Fitting a nanobody to a fibronectin domain of collagen XX

The surface this nanobody covered was a stretch of beta strands and neighbouring loops on a fibronectin type-III domain of the human collagen alpha-1(XX) chain. It mixed hydrophobic and aromatic side chains with charged groups and exposed backbone. All the structures and outcomes here were predicted by computer, and none was measured in the lab.

The target sequence: SPSQLSMTELPGDAVQLAWVAAAPSGVLVYQITWTPLGEGKAHEISVPGNLGTAVLPGLGRHTEYDVTILAYYRDGARSDPVSLRYTPST

The starting nanobody: QVQLQESGGGLVQAGGSLRLSCTTSGFTLSRYDMSWFRQAPGEEREFVGEIYFFGGITRYADSVKGRFTISRDNAKNTFYLQMNSLKTEDTAVYYCARFNPRYGGGVSPSSFDPWGQGTQVTVSS

Predicted complex (target, then binder):
Amino acid sequence: SPSQLSMTELPGDAVQLAWVAAAPSGVLVYQITWTPLGEGKAHEISVPGNLGTAVLPGLGRHTEYDVTILAYYRDGARSDPVSLRYTPST
Amino acid sequence: QVQLQESGGGLVQAGGSLRLSCTTSGFTLSRYDMSWFRQAPGEEREFVGEIYFFGGITRYADSVKGRFTISRDNAKNTFYLQMNSLKTEDTAVYYCARFNPRYGGGVSPSSFDPWGQGTQVTVSS
């Protein structure tokens, strides 16, 4: 699984998620989902497996999110998901 | 809101073919892994196969490899199971399900939400 998840706020309403890659080599794609804990839609993006960061657009201020990342391996397996709770700053 | 509806089940003779459809709404089908499961009376739901949101990648249970084919038509919001060379042991209620990454990465039923209501497939000898 990917590890050491962190969030860094960027200009605008964007946030950067960073992680340490899942077990060595063979990740094709990471899928990232962020879901408000209250009412609201889940959002998802995917990035190539050679990346360790992604920019998540459109997070609402004062909204707590479950941010989940999952790796898809070259052999067709999925990792266990890794999650964090995140609320954008004022 | 999110809805899955199976259709195309029925009675078929052994050796025959049947195509199941799963019509989806309330989400973007092209962004989710989708799966077929089946459940015979008195048994737990059994993984049949899945298709990933990317790369055209499909995976199948050993018991159906070479006989069943999964596909999707994202423009029609529809996910398919083509079943060929059917056997009496393929008799079951077949369910489509959407993978939910929050619940785990495997192919156990707990990794999928939501589920369709199921469609009966009966294979006679």

Residues are numbered sequentially along each chain, without an antibody numbering scheme. In the starting design, binder D33 and E50 formed salt bridges with target R78, while binder Y52, F53 and F54 gathered around target Y72. Binder R31 and Y32 held target E44. Each mutant was made from the best nanobody so far, the incumbent, and compared with it.

F99N+P101H+V107W ranked far worse than the starting design. All three changes lay in the binder's CDR3 loop, where F99 had rested against target L70 and R78, and P101 and V107 had made only glancing contact. The mutant could not be placed reliably on the target. Losing the phenyl ring may have hurt, though its effect could not be separated from the others.

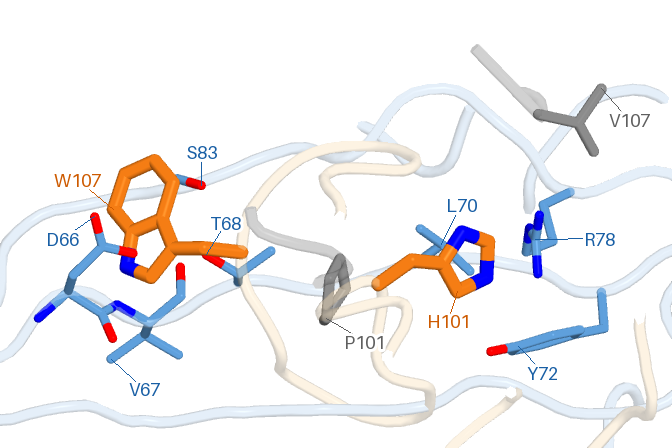
P101H and V107W overlaid on the incumbent's pose near target T68, L70 and R78, with old side chains gray, new ones orange and target residues blue. Here and below, any dashes link polar atoms that lie close in one sampled model; a bond that most other predictions lack is treated as absent in the text.

F99D+P101V+G106Y was a much poorer predicted binder. Aspartate put a charge where the ring of F99 had met target L70, and tyrosine replaced a CDR3 glycine whose backbone had hydrogen-bonded to target R78. The new contacts were uncertain, but burying a charge and restricting a flexible loop were both plausible costs.

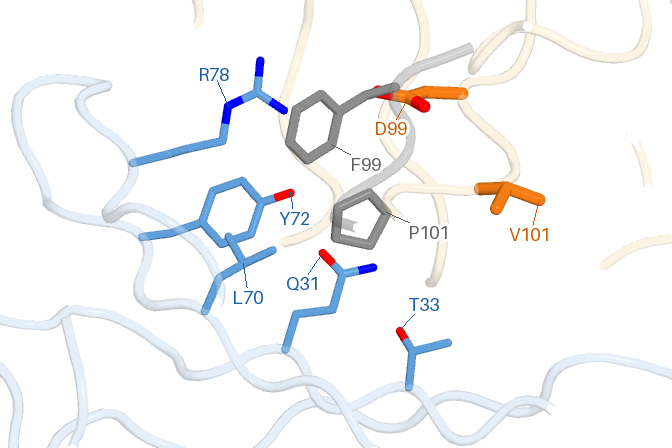
F99D and P101V with target Q31, L70 and R78.

With I57N+P101V+G105R, predicted affinity was lower. I57, in CDR2, had only grazed target L28, whereas the backbone of G105 had bonded to target R78. An arginine so near that target arginine might have been repelled, although there was no dependable model of the complex to show it.

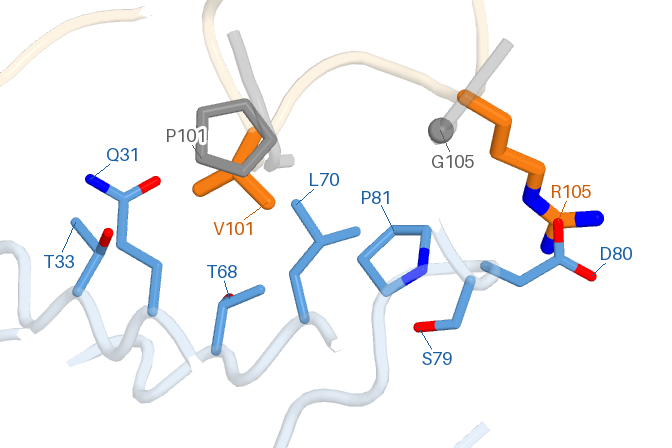
P101V and G105R with target T33, L70, D80 and P81.

E50Q+F53I+G105I ranked worse. In CDR2, glutamine removed the charge that had paired with target R78, and isoleucine replaced a ring lying against target Q31, S46 and Y72. G105I added a branched side chain where the backbone had met target R78. Any of these could have mattered, and the mutant's position remained unresolved.

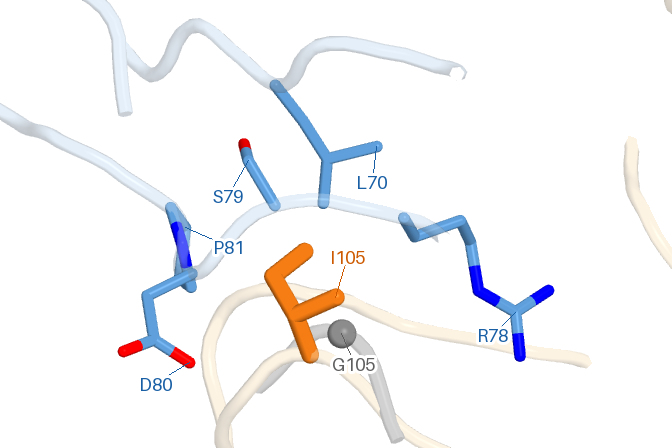
G105I superimposed on the incumbent's pose beside target R78, S79 and D80.

F53Y+R59Y brought a large predicted loss. The first change added a hydroxyl to the ring beside target Q31, S46 and Y72. The second replaced a CDR2 arginine that had bonded to the backbone of target G76 while sitting near the like charge of target R78. With no trustworthy arrangement for the mutant, the contacts did not explain the loss.

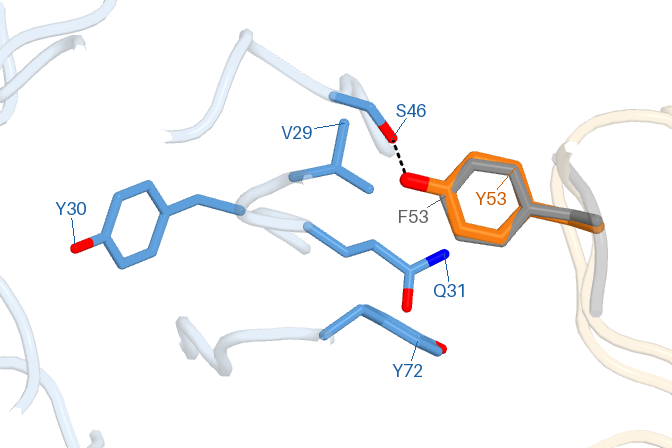
F53Y among target V29, Q31, S46 and Y72.

D33P+Y52A+I57L was expected to be a much weaker binder. D33, in CDR1, had linked target Y72 and R78 through a hydrogen bond and a salt bridge, and Y52 had leaned on both while bonding to the backbone of target G76. The new geometry was unclear, but proline and alanine lack the side-chain groups for those bonds, which probably contributed.

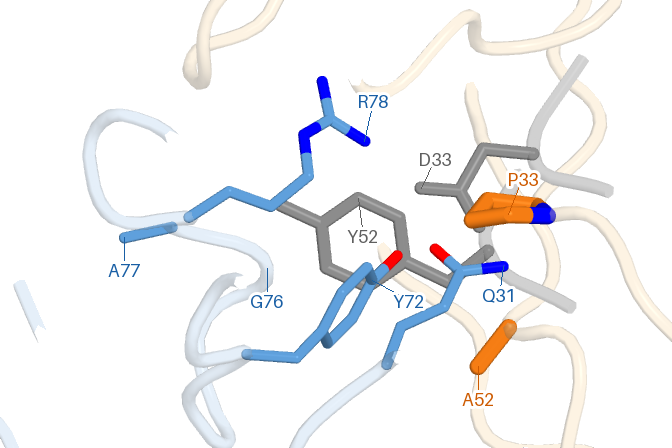
Y52A and D33P facing target Y72, G76 and R78.

R31T+Y52F+P101I ranked about the same, so the starting design stayed. In CDR1, T31 traded the salt bridge with target E44 for a hydrogen bond, and binder Y32 lost its own bond to that glutamate. F52 kept the ring contacts but gave up the bond to target G76. Meanwhile, I101 settled against target Q31, T33, T68 and L70, which proline had only brushed. Better packing may have offset the lost polar contacts.

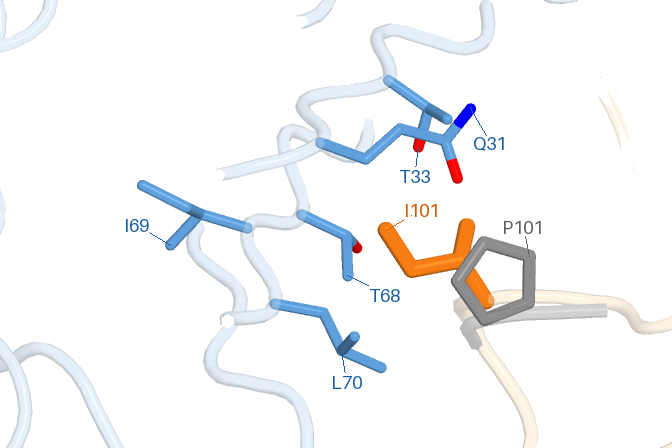
P101I with target Q31, T33, T68 and L70.

For F54Y+F99Y+R102Y, predicted affinity was far lower. F54 had covered target L28, V29 and Y72, F99 had met target L70 and R78, and R102 in CDR3 had lightly touched the area around target D66. No convincing complex emerged. Hydroxyls can be costly to bury against hydrophobic surfaces, though removing the arginine could also have been responsible.

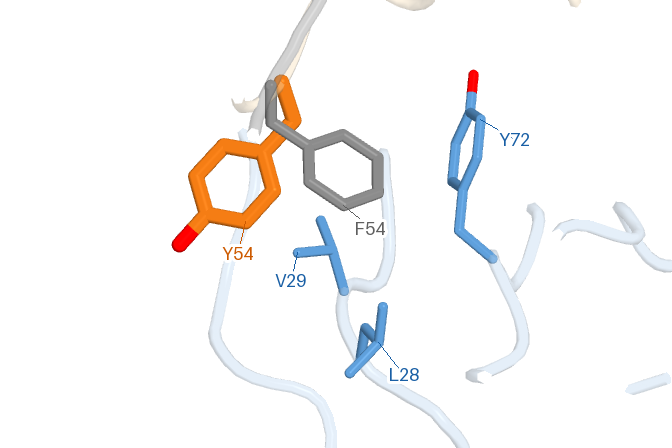
F54Y laid onto the incumbent's pose near target L28, V29 and Y72.

R59A+P101L+G106W ranked far worse. Alanine could not offer the long reach with which R59 had met target G76, and tryptophan put the largest side chain where the glycine backbone had approached target R78. Crowding in CDR3 was one possible cause, but the mutant's contacts could not be established.

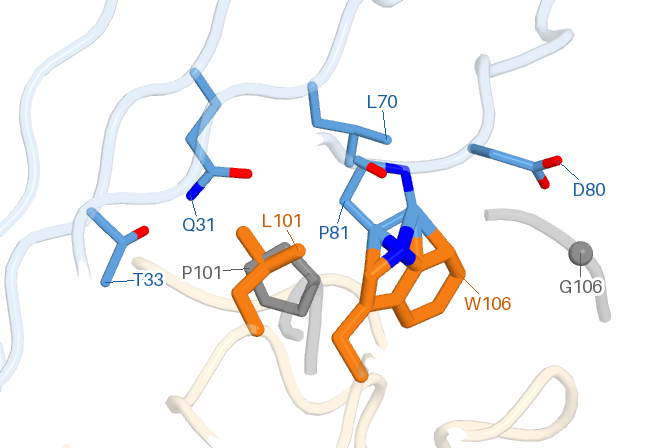
P101L and G106W with target Q31, L70, D80 and P81.

R59Y+P101Y was a better predicted binder and became the incumbent. Y59 preserved the packing and backbone hydrogen bond at target G76 without placing a positive charge near target R78. Y101 lay against target Q31, T33 and L70 and hydrogen-bonded to that glutamine, using a surface that proline had hardly reached. Binder Y52 lost its packing against target G76.

Less repulsion and fuller coverage of the strands could both have helped. Because R59Y had also appeared with F53Y, this result cast suspicion on F53Y in that earlier loss.

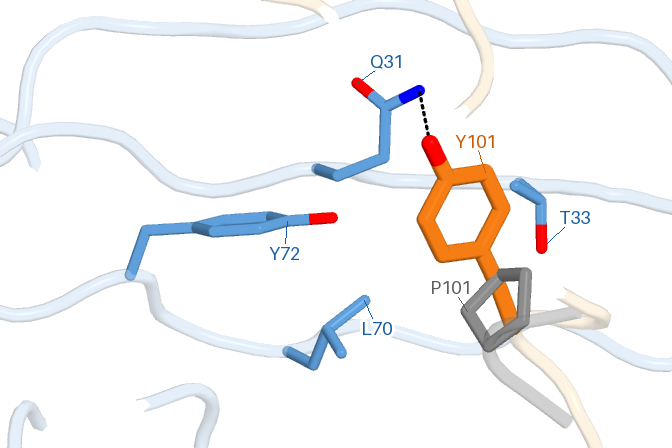
P101Y with target Q31, T33, L70 and Y72.

R102Y+Y103P+G104K produced a large predicted loss against the new incumbent. In that design R102 had formed a salt bridge with target D66, while Y103 and G104 skimmed target P81. Tyrosine could not supply the charge, and adding a proline while removing a glycine may have reshaped CDR3. The modelled complex was too uncertain to distinguish these explanations.

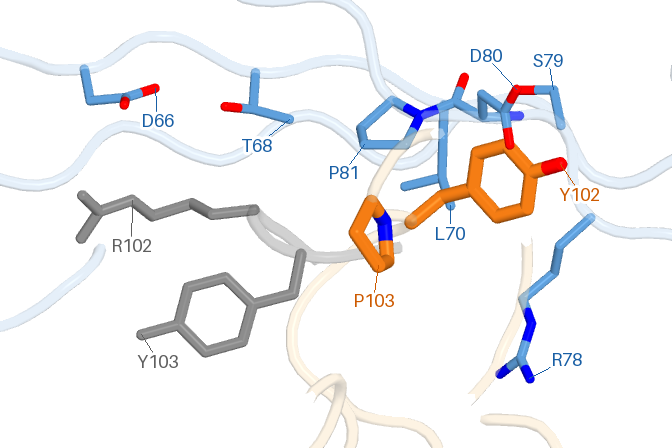
R102Y and Y103P overlaid on the incumbent's pose near target D66, T68 and P81.

E50Y+F99Y+G106Y was expected to bind much more weakly. All three positions bordered target R78: E50 had paired with its charge, F99 had pressed against it, and G106 had touched it only lightly in this incumbent. The mutant had no clear placement, but the tyrosines removed an acidic partner and may have overfilled the space around the arginine.

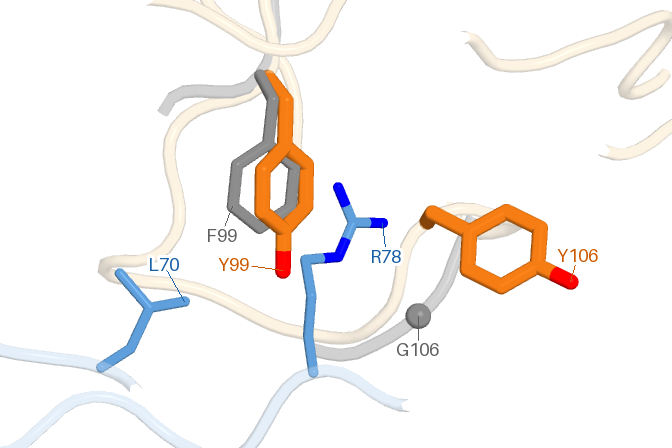
F99Y and G106Y superimposed on the incumbent's pose beside target L70 and R78.

Y52Q+F53Y+V107D ranked far worse. The changes removed one ring beside target Y72, added a hydroxyl to another, and put an acid where valine had grazed target R78. What contacts replaced the old ones was unknown. F53Y had again accompanied a steep drop, hinting that its site had little room for a hydroxyl, though it was never tried alone.

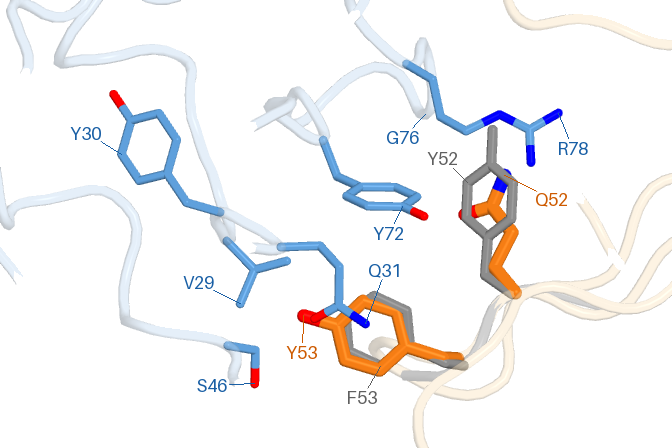
F53Y and Y52Q laid onto the incumbent's pose with target Q31, S46, Y72 and G76.

Predicted affinity was much lower for F53Q+G106E. A flexible polar side chain replaced the ring that had covered target Q31, S46 and Y72. Glutamate at binder position 106 might have seemed a natural partner for target R78, but no reliable structure supported such a pairing. The loss of either the ring or the glycine could have outweighed any attraction.

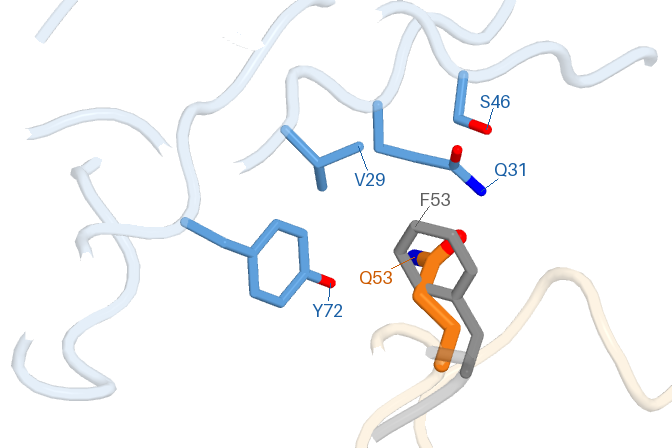
F53Q with target V29, Q31, S46 and Y72.

R31S+I57R+V107I gave a predicted gain, and all three changes were carried forward. R57 hydrogen-bonded to the backbone of target R74, where isoleucine had made no lasting contact. S31 gave up the salt bridge and hydrogen bond with target E44 but still rested against it and kept its own backbone bond to target Q31. I107, like valine, scarcely reached target R78.

Elsewhere, binder Y52 regained its packing against target G76, and the backbone of binder G105 bonded to target D80. The added hold on this target loop may have compensated for what position 31 lost.

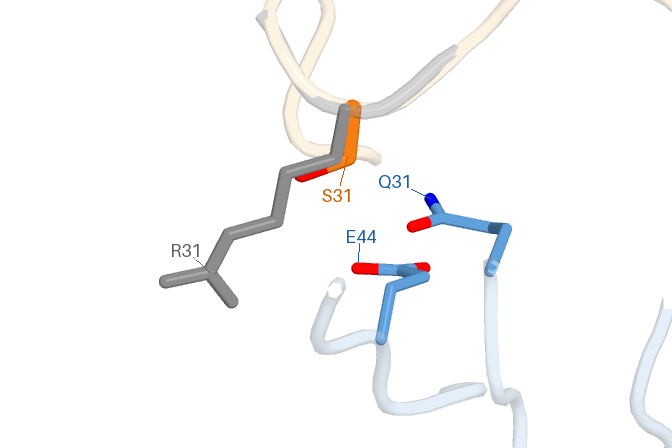
R31S beside target Q31 and E44.

Y52Q+G104S+F112Y ranked better and took over as the incumbent. At the end of CDR3, Y112 hydrogen-bonded to target R78, which phenylalanine had only brushed. Q52 no longer lay against target G76 and R78, yet it kept the contact with target Y72 and the bond to the backbone of target G76. S104 stayed at the fringe of target D80 and P81.

Nearby, binder R57 added a bond to the backbone of target Y73, and binder Y59 settled against target D75 and recovered a bond to target G76 that had lapsed. Binder F54 lost contact with target Y72. The new hydroxyl and a closer fit of CDR2 were both reasonable explanations, and neither was isolated.

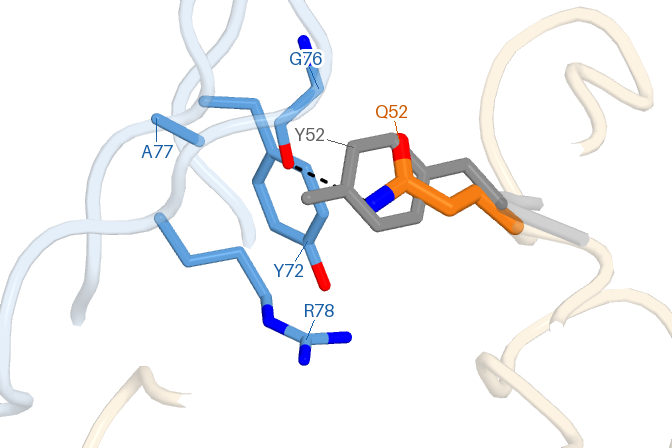
Y52Q with target Y72, G76 and R78.

F27I+T28I+Y32G was a far poorer predicted binder. In CDR1, F27 and T28 had made slight contact with target K41 and E44 respectively, while Y32 had both leaned on and hydrogen-bonded to target E44. None of the replacements held a steady contact. Binder F53 also parted from target S46, and binder Y59 and Y101 lost their bonds to target G76 and Q31. New packing by binder R57 on target L28 and Y101 on target T68 apparently did not compensate, suggesting that CDR1 had helped position the other loops.

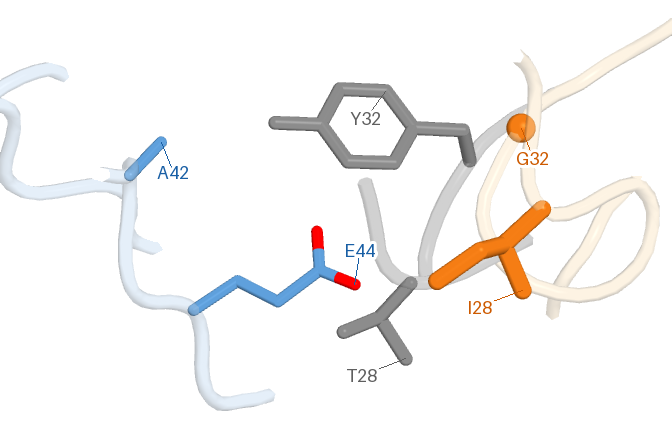
Y32G and T28I near target A42 and E44.

The best design overall therefore carried R31S+Y52Q+I57R+R59Y+P101Y+G104S+V107I+F112Y. It ranked far better than the start, and its interface was predicted with confidence.

Its sequence: QVQLQESGGGLVQAGGSLRLSCTTSGFTLSSYDMSWFRQAPGEEREFVGEIQFFGGRTYYADSVKGRFTISRDNAKNTFYLQMNSLKTEDTAVYYCARFNYRYSGGISPSSYDPWGQGTQVTVSS

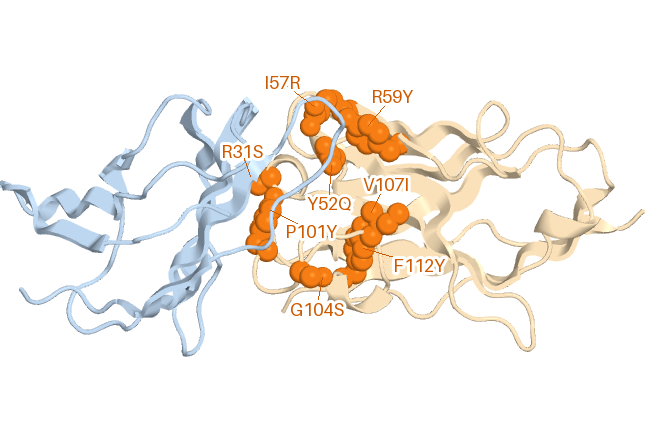
The whole final complex, with the target pale blue, the binder pale orange and side chains that differ from the start as orange spheres.

The predictions favored a binder that surrounded target R78 with complementary chemistry: acids at binder positions 33 and 50, phenylalanine at 99, a tyrosine hydroxyl at 112, and glycines at 105 and 106 offering their backbone. On the strands, they favored phenylalanines at binder positions 53 and 54, over target Y72 and target L28 and V29 respectively, and a tyrosine at 101 that could cover target L70 while bonding to target Q31. The target loop from Y73 to G76 suited side chains able to hydrogen-bond to its backbone, here binder Q52, R57 and Y59. Binder Y32 and R102 engaged target E44 and D66, while position 31 could be small and polar.

The changes to avoid, by these predictions, were those that removed the acids, altered F53 or F99, enlarged glycine 105 or 106, or stripped CDR1 of its aromatic side chains. Since every mutant combined several changes, these preferences were better supported as a pattern than at any single position.